A nanobody against an actinomycete SCP domain-containing protein

The starting design was a nanobody (VHH) modelled against a short helix and the flanking loops of its target, an SCP domain-containing protein from Actinomycetes.

Target sequence: MENKVVSLVNVERARRGLGRLRIDERLRRSARGHSEDMAERDYFAHQGPRGLSPFERMLAAGVEEPAGENIACGQDTPAQVVHAWMQSVPHRRNILHKDFGTIGVGLYVHAGIPWWTQNFGY

Starting nanobody: EVQLVESGGGLVQPGRSLTLSCAASGFSISKYPMGWYRQAPGKQRELVAAIGKRGTYYADSVKGRFTISRDNAKNSIYLQMNSLRPEDTALYYCAALTRIRGGLEIYWGQGTQVTVSS

Predicted structure:
Amino acid sequence: MENKVVSLVNVERARRGLGRLRIDERLRRSARGHSEDMAERDYFAHQGPRGLSPFERMLAAGVEEPAGENIACGQDTPAQVVHAWMQSVPHRRNILHKDFGTIGVGLYVHAGIPWWTQNFGY
Amino acid sequence: EVQLVESGGGLVQPGRSLTLSCAASGFSISKYPMGWYRQAPGKQRELVAAIGKRGTYYADSVKGRFTISRDNAKNSIYLQMNSLRPEDTALYYCAALTRIRGGLEIYWGQGTQVTVSS
Repeated sequence: MENKVVSLVNVERARRGLGRLRIDERLRRSARGHSEDMAERDYFAHQGPRGLSPFERMLAAGVEEPAGENIACGQDTPAQVVHAWMQSVPHRRNILHKDFGTIGVGLYVHAGIPWWTQNFGY
Repeated sequence: EVQLVESGGGLVQPGRSLTLSCAASGFSISKYPMGWYRQAPGKQRELVAAIGKRGTYYADSVKGRFTISRDNAKNSIYLQMNSLRPEDTALYYCAALTRIRGGLEIYWGQGTQVTVSS
């Protein structure tokens, strides 16, 4: 599921002549943690009630150059979530950012509802 | 002794611009991620912008309006704030971010007040 999202992101990038993003397991760990936190604490935002931003979470996970984050909730498949992100200007900018080099995707399913986080690094 | 000293805050009208400065001493800013945080009354402190060796990060609420920059020769970082809105009113803090075992350790400045009001 998570790796398929990365594959679909790289298809979108290739269609536009952009370099591939490499999976970074530290970004995946940070992304999984945020998806879980959003689901368990019932919020949908980049910064949760515990006060950590995406940059801080990625940095704490050992990521050297945190870059950006996309989140989603409710899309049941990798194709659905990538399509939804590509329809949104801010989310598409992250996916198509020419300077990003790494990606990690975290999926957490709670009560049948999928929560997605996509973290990017330089 | 590590110090971060912010300056450049003030009272401005909506739509105007302001530049914040942060001078660091006791360490080299080139060795650490640096950032600007803000805290409005009754709200939690939030990261507004950060700068690492190769790139920057911005909170969604300020993208396109704020720009962080770094001058290693002056051991300083800056925040250019354009198109200011009343919701940008806050105490702004300069910070140096370090990883430690089990999390982050953040070194803070004293803060500089930005007030956006008619």

Every structure, gain and loss described here was computed rather than measured. Numbering runs sequentially along each chain, and residues belong to the nanobody unless assigned to the target.

Pro33, Leu47, Ala50, Tyr57 and Leu97 surrounded target Phe55 on the helix, while Pro33, Leu97 and Leu104 covered target Leu59. In CDR2, Lys53, Arg54 and Thr56 formed hydrogen bonds in the region of target Glu65 and Tyr122. Arg99 of CDR3 lay against target Ala60 and Gly62, and framework residues hydrogen-bonded to target His46, Gln47, Gly48 and Glu56. Each mutant was built on the best design so far, the incumbent, and compared with it.

1. The mutant p.Ala50Val + p.Arg54Tyr + p.Tyr57Met greatly underperformed the starting design in silico. In CDR2, Ala50 and Tyr57 had touched target Phe55, and Arg54 had linked target Glu65 and Tyr122. The mutant could not be placed reliably, so its contacts were unknown, although altering both patches at once may have disrupted the fit. The starting design remained the incumbent.

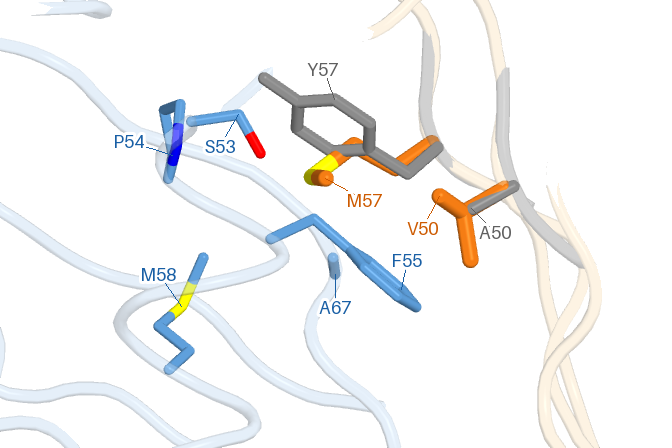
The mutations p.Tyr57Met + p.Ala50Val are laid onto the earlier pose near target Ser53, Pro54, Phe55, Met58 and Ala67, with old side chains gray, new ones orange and target residues blue. In every panel, a dashed line is a polar contact in that particular model; the discussion ignores those that don't recur across predictions.

2. The pair p.Gly52Val + p.Tyr57Phe was predicted to be strongly beneficial. Gly52 had only grazed target Glu65, whereas valine packed against target Phe55, Glu65 and Tyr122. Phe57, lacking the tyrosine hydroxyl, kept target Pro54 and Phe55 and also reached target Ala67 and Gly68. Arg54 gained a salt bridge to target Glu65, and Arg99 a hydrogen bond to the backbone of target Ala60. Fuller nonpolar packing around target Phe55 probably helped, though neither mutation was tested alone. Both were carried forward.

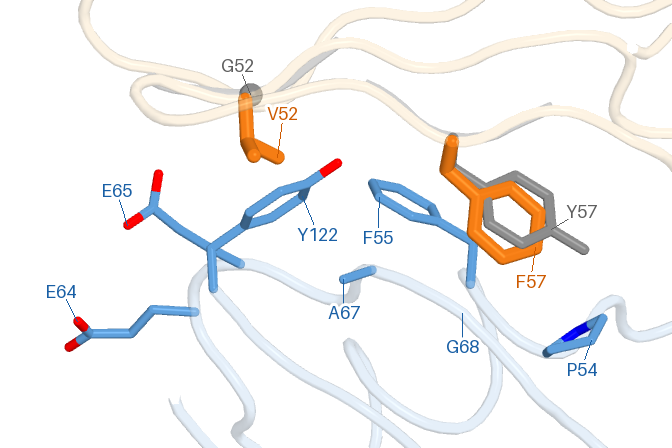
The mutations p.Tyr57Phe + p.Gly52Val are shown with target Pro54, Phe55, Glu65, Ala67, Gly68 and Tyr122.

3. Combining p.Arg54His + p.Phe57Asp was predicted to be highly damaging. His54 still hydrogen-bonded to target Glu65 but lost the salt bridge and the bond to the backbone of target Tyr122. Asp57 touched only target Phe55, and framework contacts with target His46 and Ser53 disappeared. A short, charged side chain was probably ill suited to the nonpolar surface that the ring had covered.

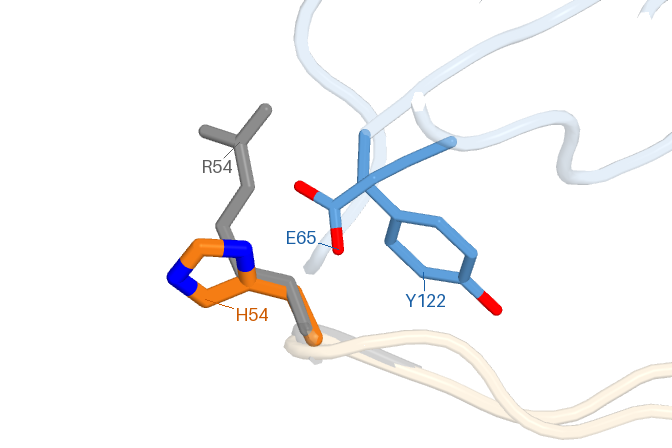
The mutation p.Arg54His is shown beside target Glu65 and Tyr122.

4. With p.Phe57Met + p.Arg99Ile + p.Leu104Phe, the nanobody underperformed in silico by a wide margin. The mutations removed the ring beside target Pro54 and Phe55, took away a hydrogen-bond donor to the backbone of target Ala60, and enlarged the side chain against target Leu59. No dependable complex emerged to show which change mattered.

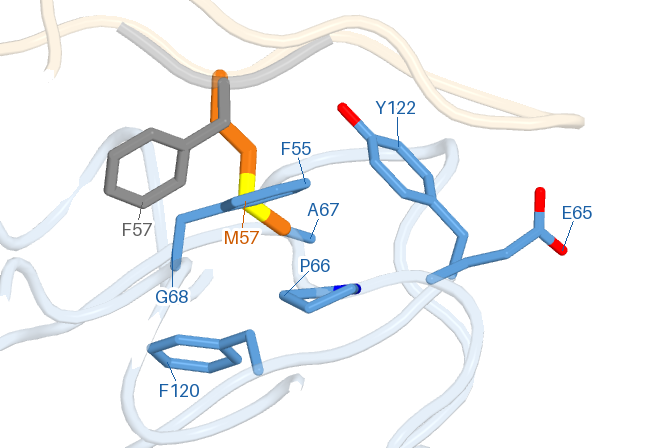
The mutation p.Phe57Met is laid onto the earlier pose near target Phe55, Pro66, Ala67 and Gly68.

5. The mutant p.Lys31Ser + p.Leu97His outperformed the incumbent in silico. In CDR3, Leu97 had by then touched only target Leu59, whereas the flat histidine ring reached target Phe55 as well. Position 31 in CDR1 made no lasting contact before or after. Elsewhere, Gln44 and the Arg45 backbone gained hydrogen bonds to target Gln47, Phe57 reached target Met58, and Tyr37 lost its hydrogen bond to target Glu56. The gain may therefore have reflected a resettling of the whole interface. This mutant became the incumbent.

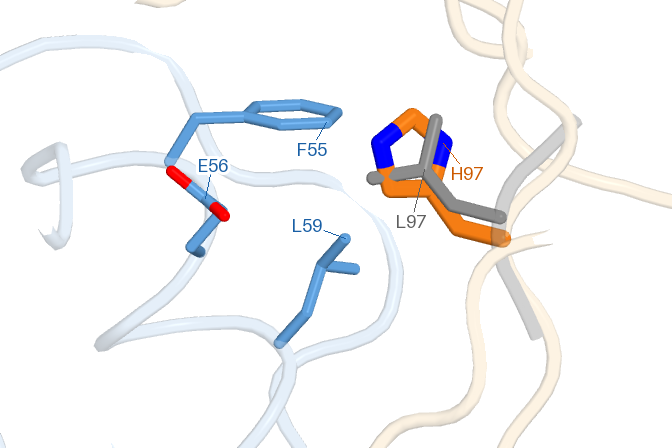
The mutation p.Leu97His is shown with target Phe55, Glu56 and Leu59.

6. The pair p.Val52Met + p.Arg99Lys was predicted to be deleterious. Met52 exchanged target Tyr122 for target Pro66, and Lys99 bonded to the target backbone at Val63 instead of Leu59 and Ala60. Pro33 also lost its packing against target Phe55 and Leu59, suggesting that these seemingly mild substitutions had loosened the fit around the helix.

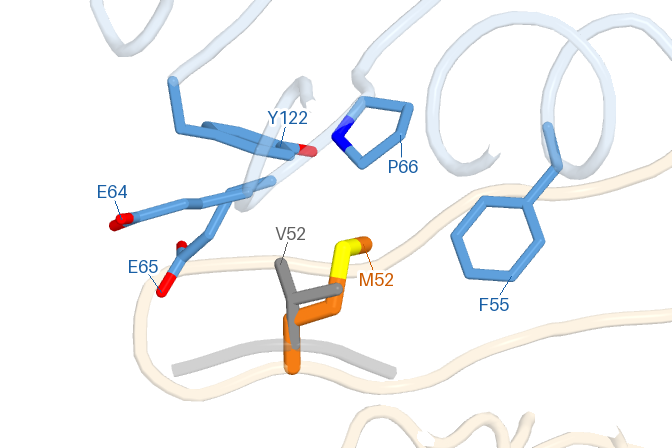
The mutation p.Val52Met is shown with target Phe55, Glu65, Pro66 and Tyr122.

7. In silico, p.Arg54Tyr + p.Thr56Gln underperformed the incumbent. Both positions kept the hydrogen bonds made by their own backbones. Tyr54, however, could form no salt bridge with target Glu65 and no longer contacted target Tyr122. Loss of the long, positively charged arginine was a plausible cause, although an effect of Gln56 could not be excluded.

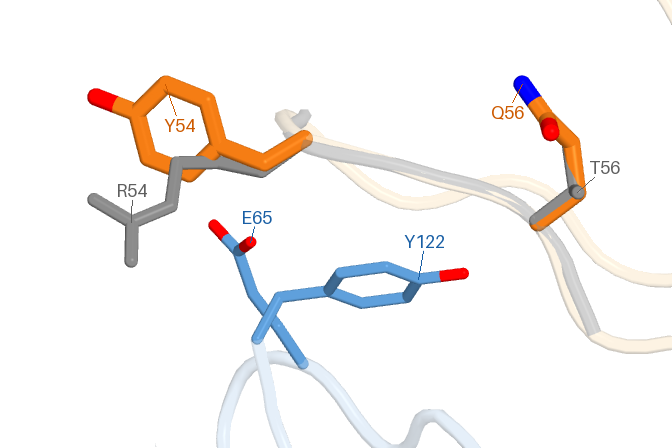
The mutations p.Arg54Tyr + p.Thr56Gln are shown beside target Glu65 and Tyr122.

8. Introducing p.Val52Gln + p.His97Gln was predicted to be severely damaging. Val52 and His97 had both packed against target Phe55. Flexible, polar amides may have made poorer partners for its ring, but the modelled complex was too uncertain to show new contacts.

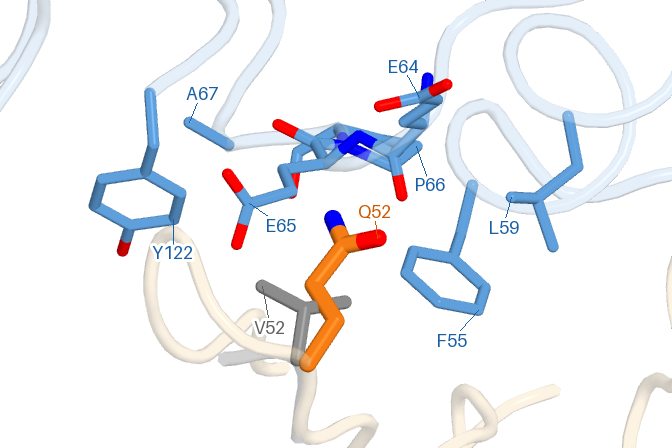
The mutation p.Val52Gln is laid onto the earlier pose near target Phe55, Glu65, Pro66 and Tyr122.

9. The mutant p.Gly55Leu + p.Phe57Met + p.His97Met greatly underperformed in silico and had no reliable placement. Methionines replaced two rings that had flanked target Phe55, while leucine added bulk where Gly55 had only brushed target Tyr122. Glycine permits backbone angles that other residues disfavor, so the shape of CDR2 may also have suffered.

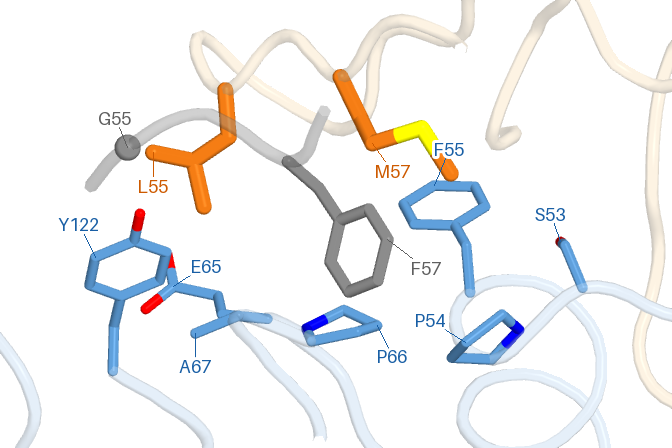
The mutations p.Phe57Met + p.Gly55Leu are shown with target Pro54, Phe55, Ala67 and Tyr122.

10. The pair p.Val52Leu + p.Arg99Ser was predicted to be strongly deleterious. Leu52 lost target Tyr122, and both the Lys53 backbone hydrogen bond and the Arg54 salt bridge to target Glu65 vanished, as though the larger residue had displaced CDR2. Ser99 seemed too short to reach the end of the target helix, where arginine had bonded to backbone carbonyls.

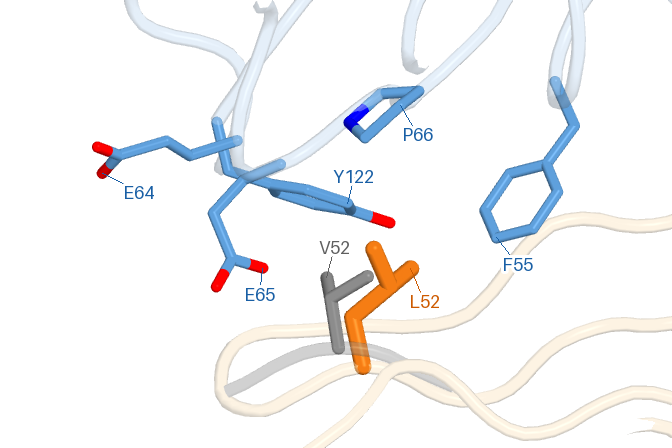
The mutation p.Val52Leu is shown with target Phe55, Glu65, Pro66 and Tyr122.

11. With p.Val52Gln + p.Phe57Tyr, the design underperformed heavily in silico. Gln52 gained a hydrogen bond to the backbone of target Pro66 but lost target Tyr122, and Lys53 again lost its bond to target Glu65. Tyr57 no longer packed against target Met58, Pro66 or Gly68. New polar bonding apparently did not compensate for the lost contacts.

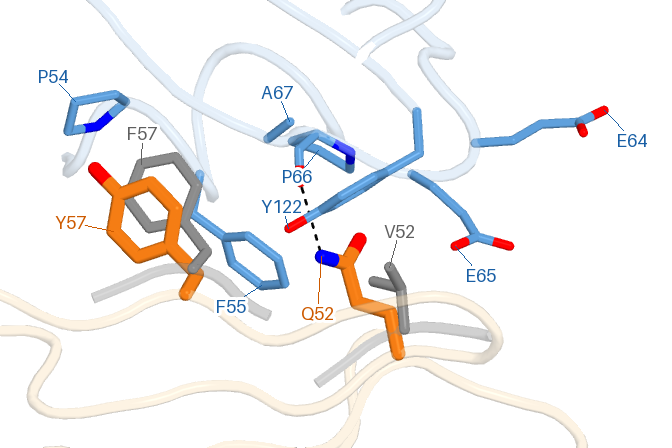
The mutations p.Phe57Tyr + p.Val52Gln are shown with target Pro54, Phe55, Glu65, Pro66 and Ala67.

12. Combining p.Phe57Tyr + p.Leu104Tyr was predicted to be highly damaging. Phe57 had occupied a largely nonpolar patch, and Leu104 had rested on target Glu56, Leu59 and Ala60. An added hydroxyl at the first site or a bulky ring at the second may have fitted badly, but no trustworthy structure was obtained.

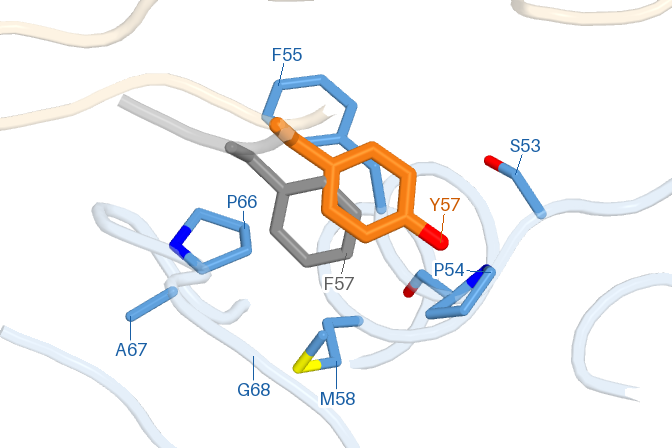
The mutation p.Phe57Tyr is shown with target Pro54, Phe55, Met58, Pro66, Ala67 and Gly68.

13. In silico, p.Arg54Pro + p.Phe57Ser greatly underperformed the incumbent, and its position on the target was unresolved. Proline removed the charge paired with target Glu65 and would have constrained the loop. Serine could probably cover little of the surface around target Phe55 that phenylalanine had occupied.

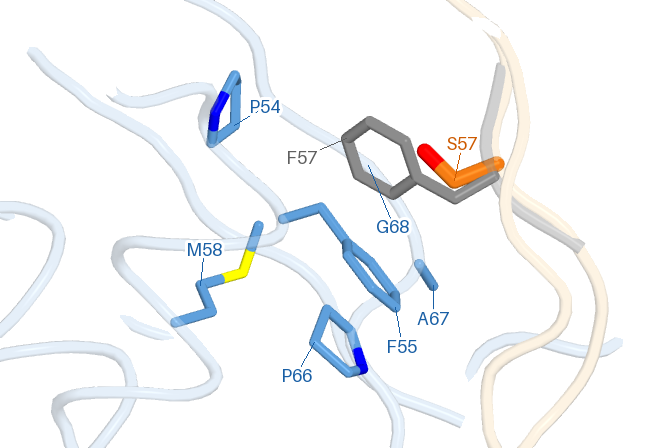
The mutation p.Phe57Ser is laid onto the earlier pose near target Pro54, Phe55, Met58 and Ala67.

14. The mutant p.Gly55Glu + p.Arg99Ser was predicted to be strongly deleterious. It again removed the arginine that had bonded to the backbone of target Leu59 and Ala60, and it put a negative charge into the loop facing target Glu65. Either could have contributed, but the complex could not be modelled with confidence.

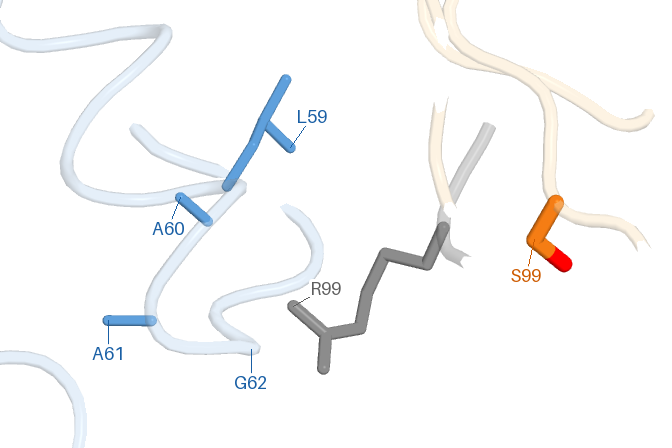
The mutation p.Arg99Ser is laid onto the earlier pose near target Leu59, Ala60, Ala61 and Gly62.

15. With p.Pro33Lys + p.Thr56Phe + p.Arg99Thr, the nanobody underperformed severely in silico. Lysine brought charge to a CDR1 site that had packed against target Phe55 and Leu59, phenylalanine added bulk near target Tyr122, and threonine lacked the reach of Arg99. Without a reliable complex, these remained only possible causes.

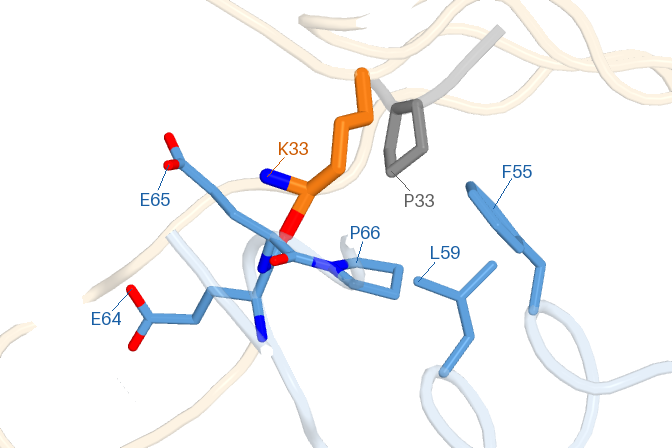
The mutation p.Pro33Lys is shown with target Phe55, Leu59 and Glu65.

16. The pair p.Val52Leu + p.Ile106Thr was predicted to be highly damaging. Leu52 kept the partners of valine and added target Pro66, while Thr106 in CDR3 gave up a glancing contact with target Glu56. Lys63 gained a hydrogen bond to target Asn94, and Gln44 lost one to target Gln47. As in mutant 10, the Lys53 hydrogen bond and Arg54 salt bridge to target Glu65 disappeared, suggesting that leucine was accommodated at its neighbors' expense.

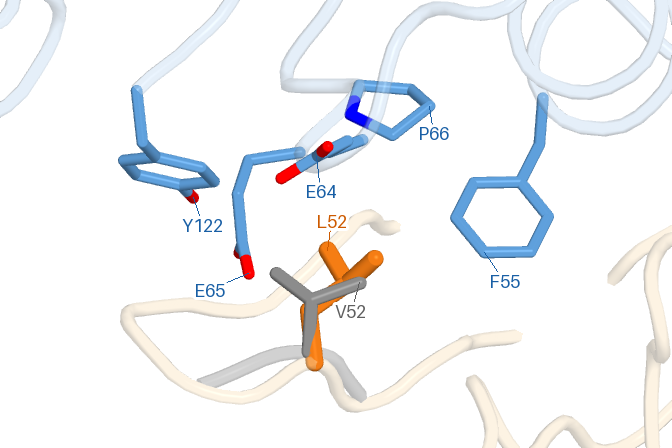
The mutation p.Val52Leu is shown among target Phe55, Glu64, Glu65, Pro66 and Tyr122.

17. The mutant p.Ser28Thr + p.Ile29Val + p.Ile106Thr was predicted to be advantageous. Positions 28 and 29 in CDR1 made no persistent target contact in either form, and both Thr106 and Leu104 were now clear of target Glu56. The contacts did not explain the gain. Because Thr106 was shared with mutant 16, leucine became the likelier cause of that earlier loss. All three mutations were kept.

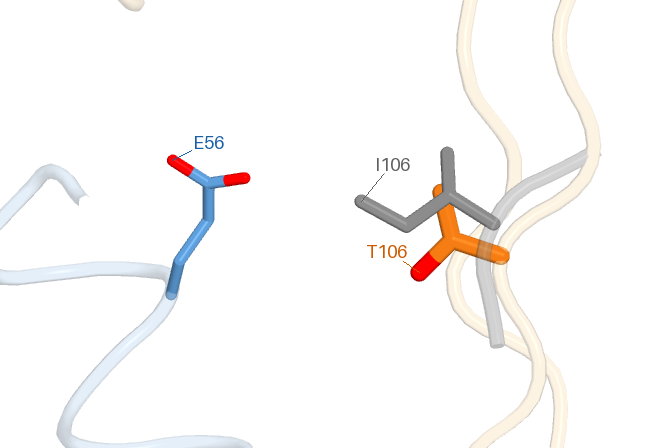
The mutation p.Ile106Thr is shown beside target Glu56.

Mutant 17 was the best design overall and far outperformed the starting nanobody in silico. It carried p.Ser28Thr + p.Ile29Val + p.Lys31Ser + p.Gly52Val + p.Tyr57Phe + p.Leu97His + p.Ile106Thr, and its interface was modelled with confidence.

Final nanobody: EVQLVESGGGLVQPGRSLTLSCAASGFTVSSYPMGWYRQAPGKQRELVAAIVKRGTFYADSVKGRFTISRDNAKNSIYLQMNSLRPEDTALYYCAAHTRIRGGLETYWGQGTQVTVSS

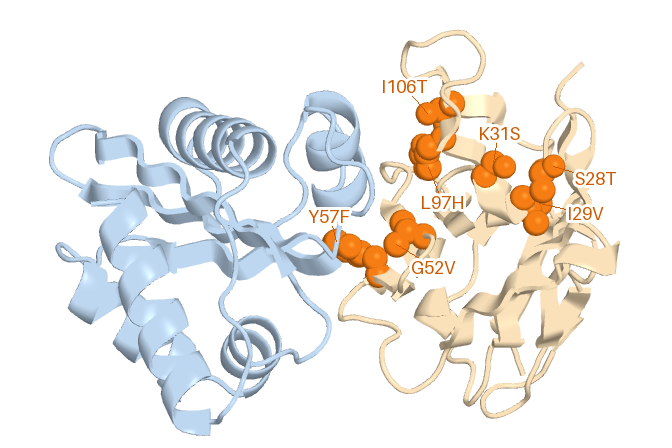
The whole final complex is shown with the target pale blue, the nanobody pale orange and side chains that differ from the start as orange spheres.

For this target, the predictions favored close, largely nonpolar packing around target Phe55 and Leu59. Pro33 touched both, with Leu47, Ala50, Val52 and Phe57 around the former and His97 and Leu104 against the latter. The preferred designs had a compact, branched valine at position 52 and an aromatic ring without a hydroxyl at position 57. At the rim, they kept arginine at 54 to pair with target Glu65 and arginine at 99 to reach the helix backbone, along with CDR2 backbone bonds to target Glu65 and Tyr122 and framework bonds around target Gln47.

The predictions disfavored combinations containing longer side chains at 52, polar or flexible replacements at 57, larger rings at 104, or the loss of Pro33, Gly55 or either arginine. Since every mutation came with others, these preferences were inferences from the pattern across mutants.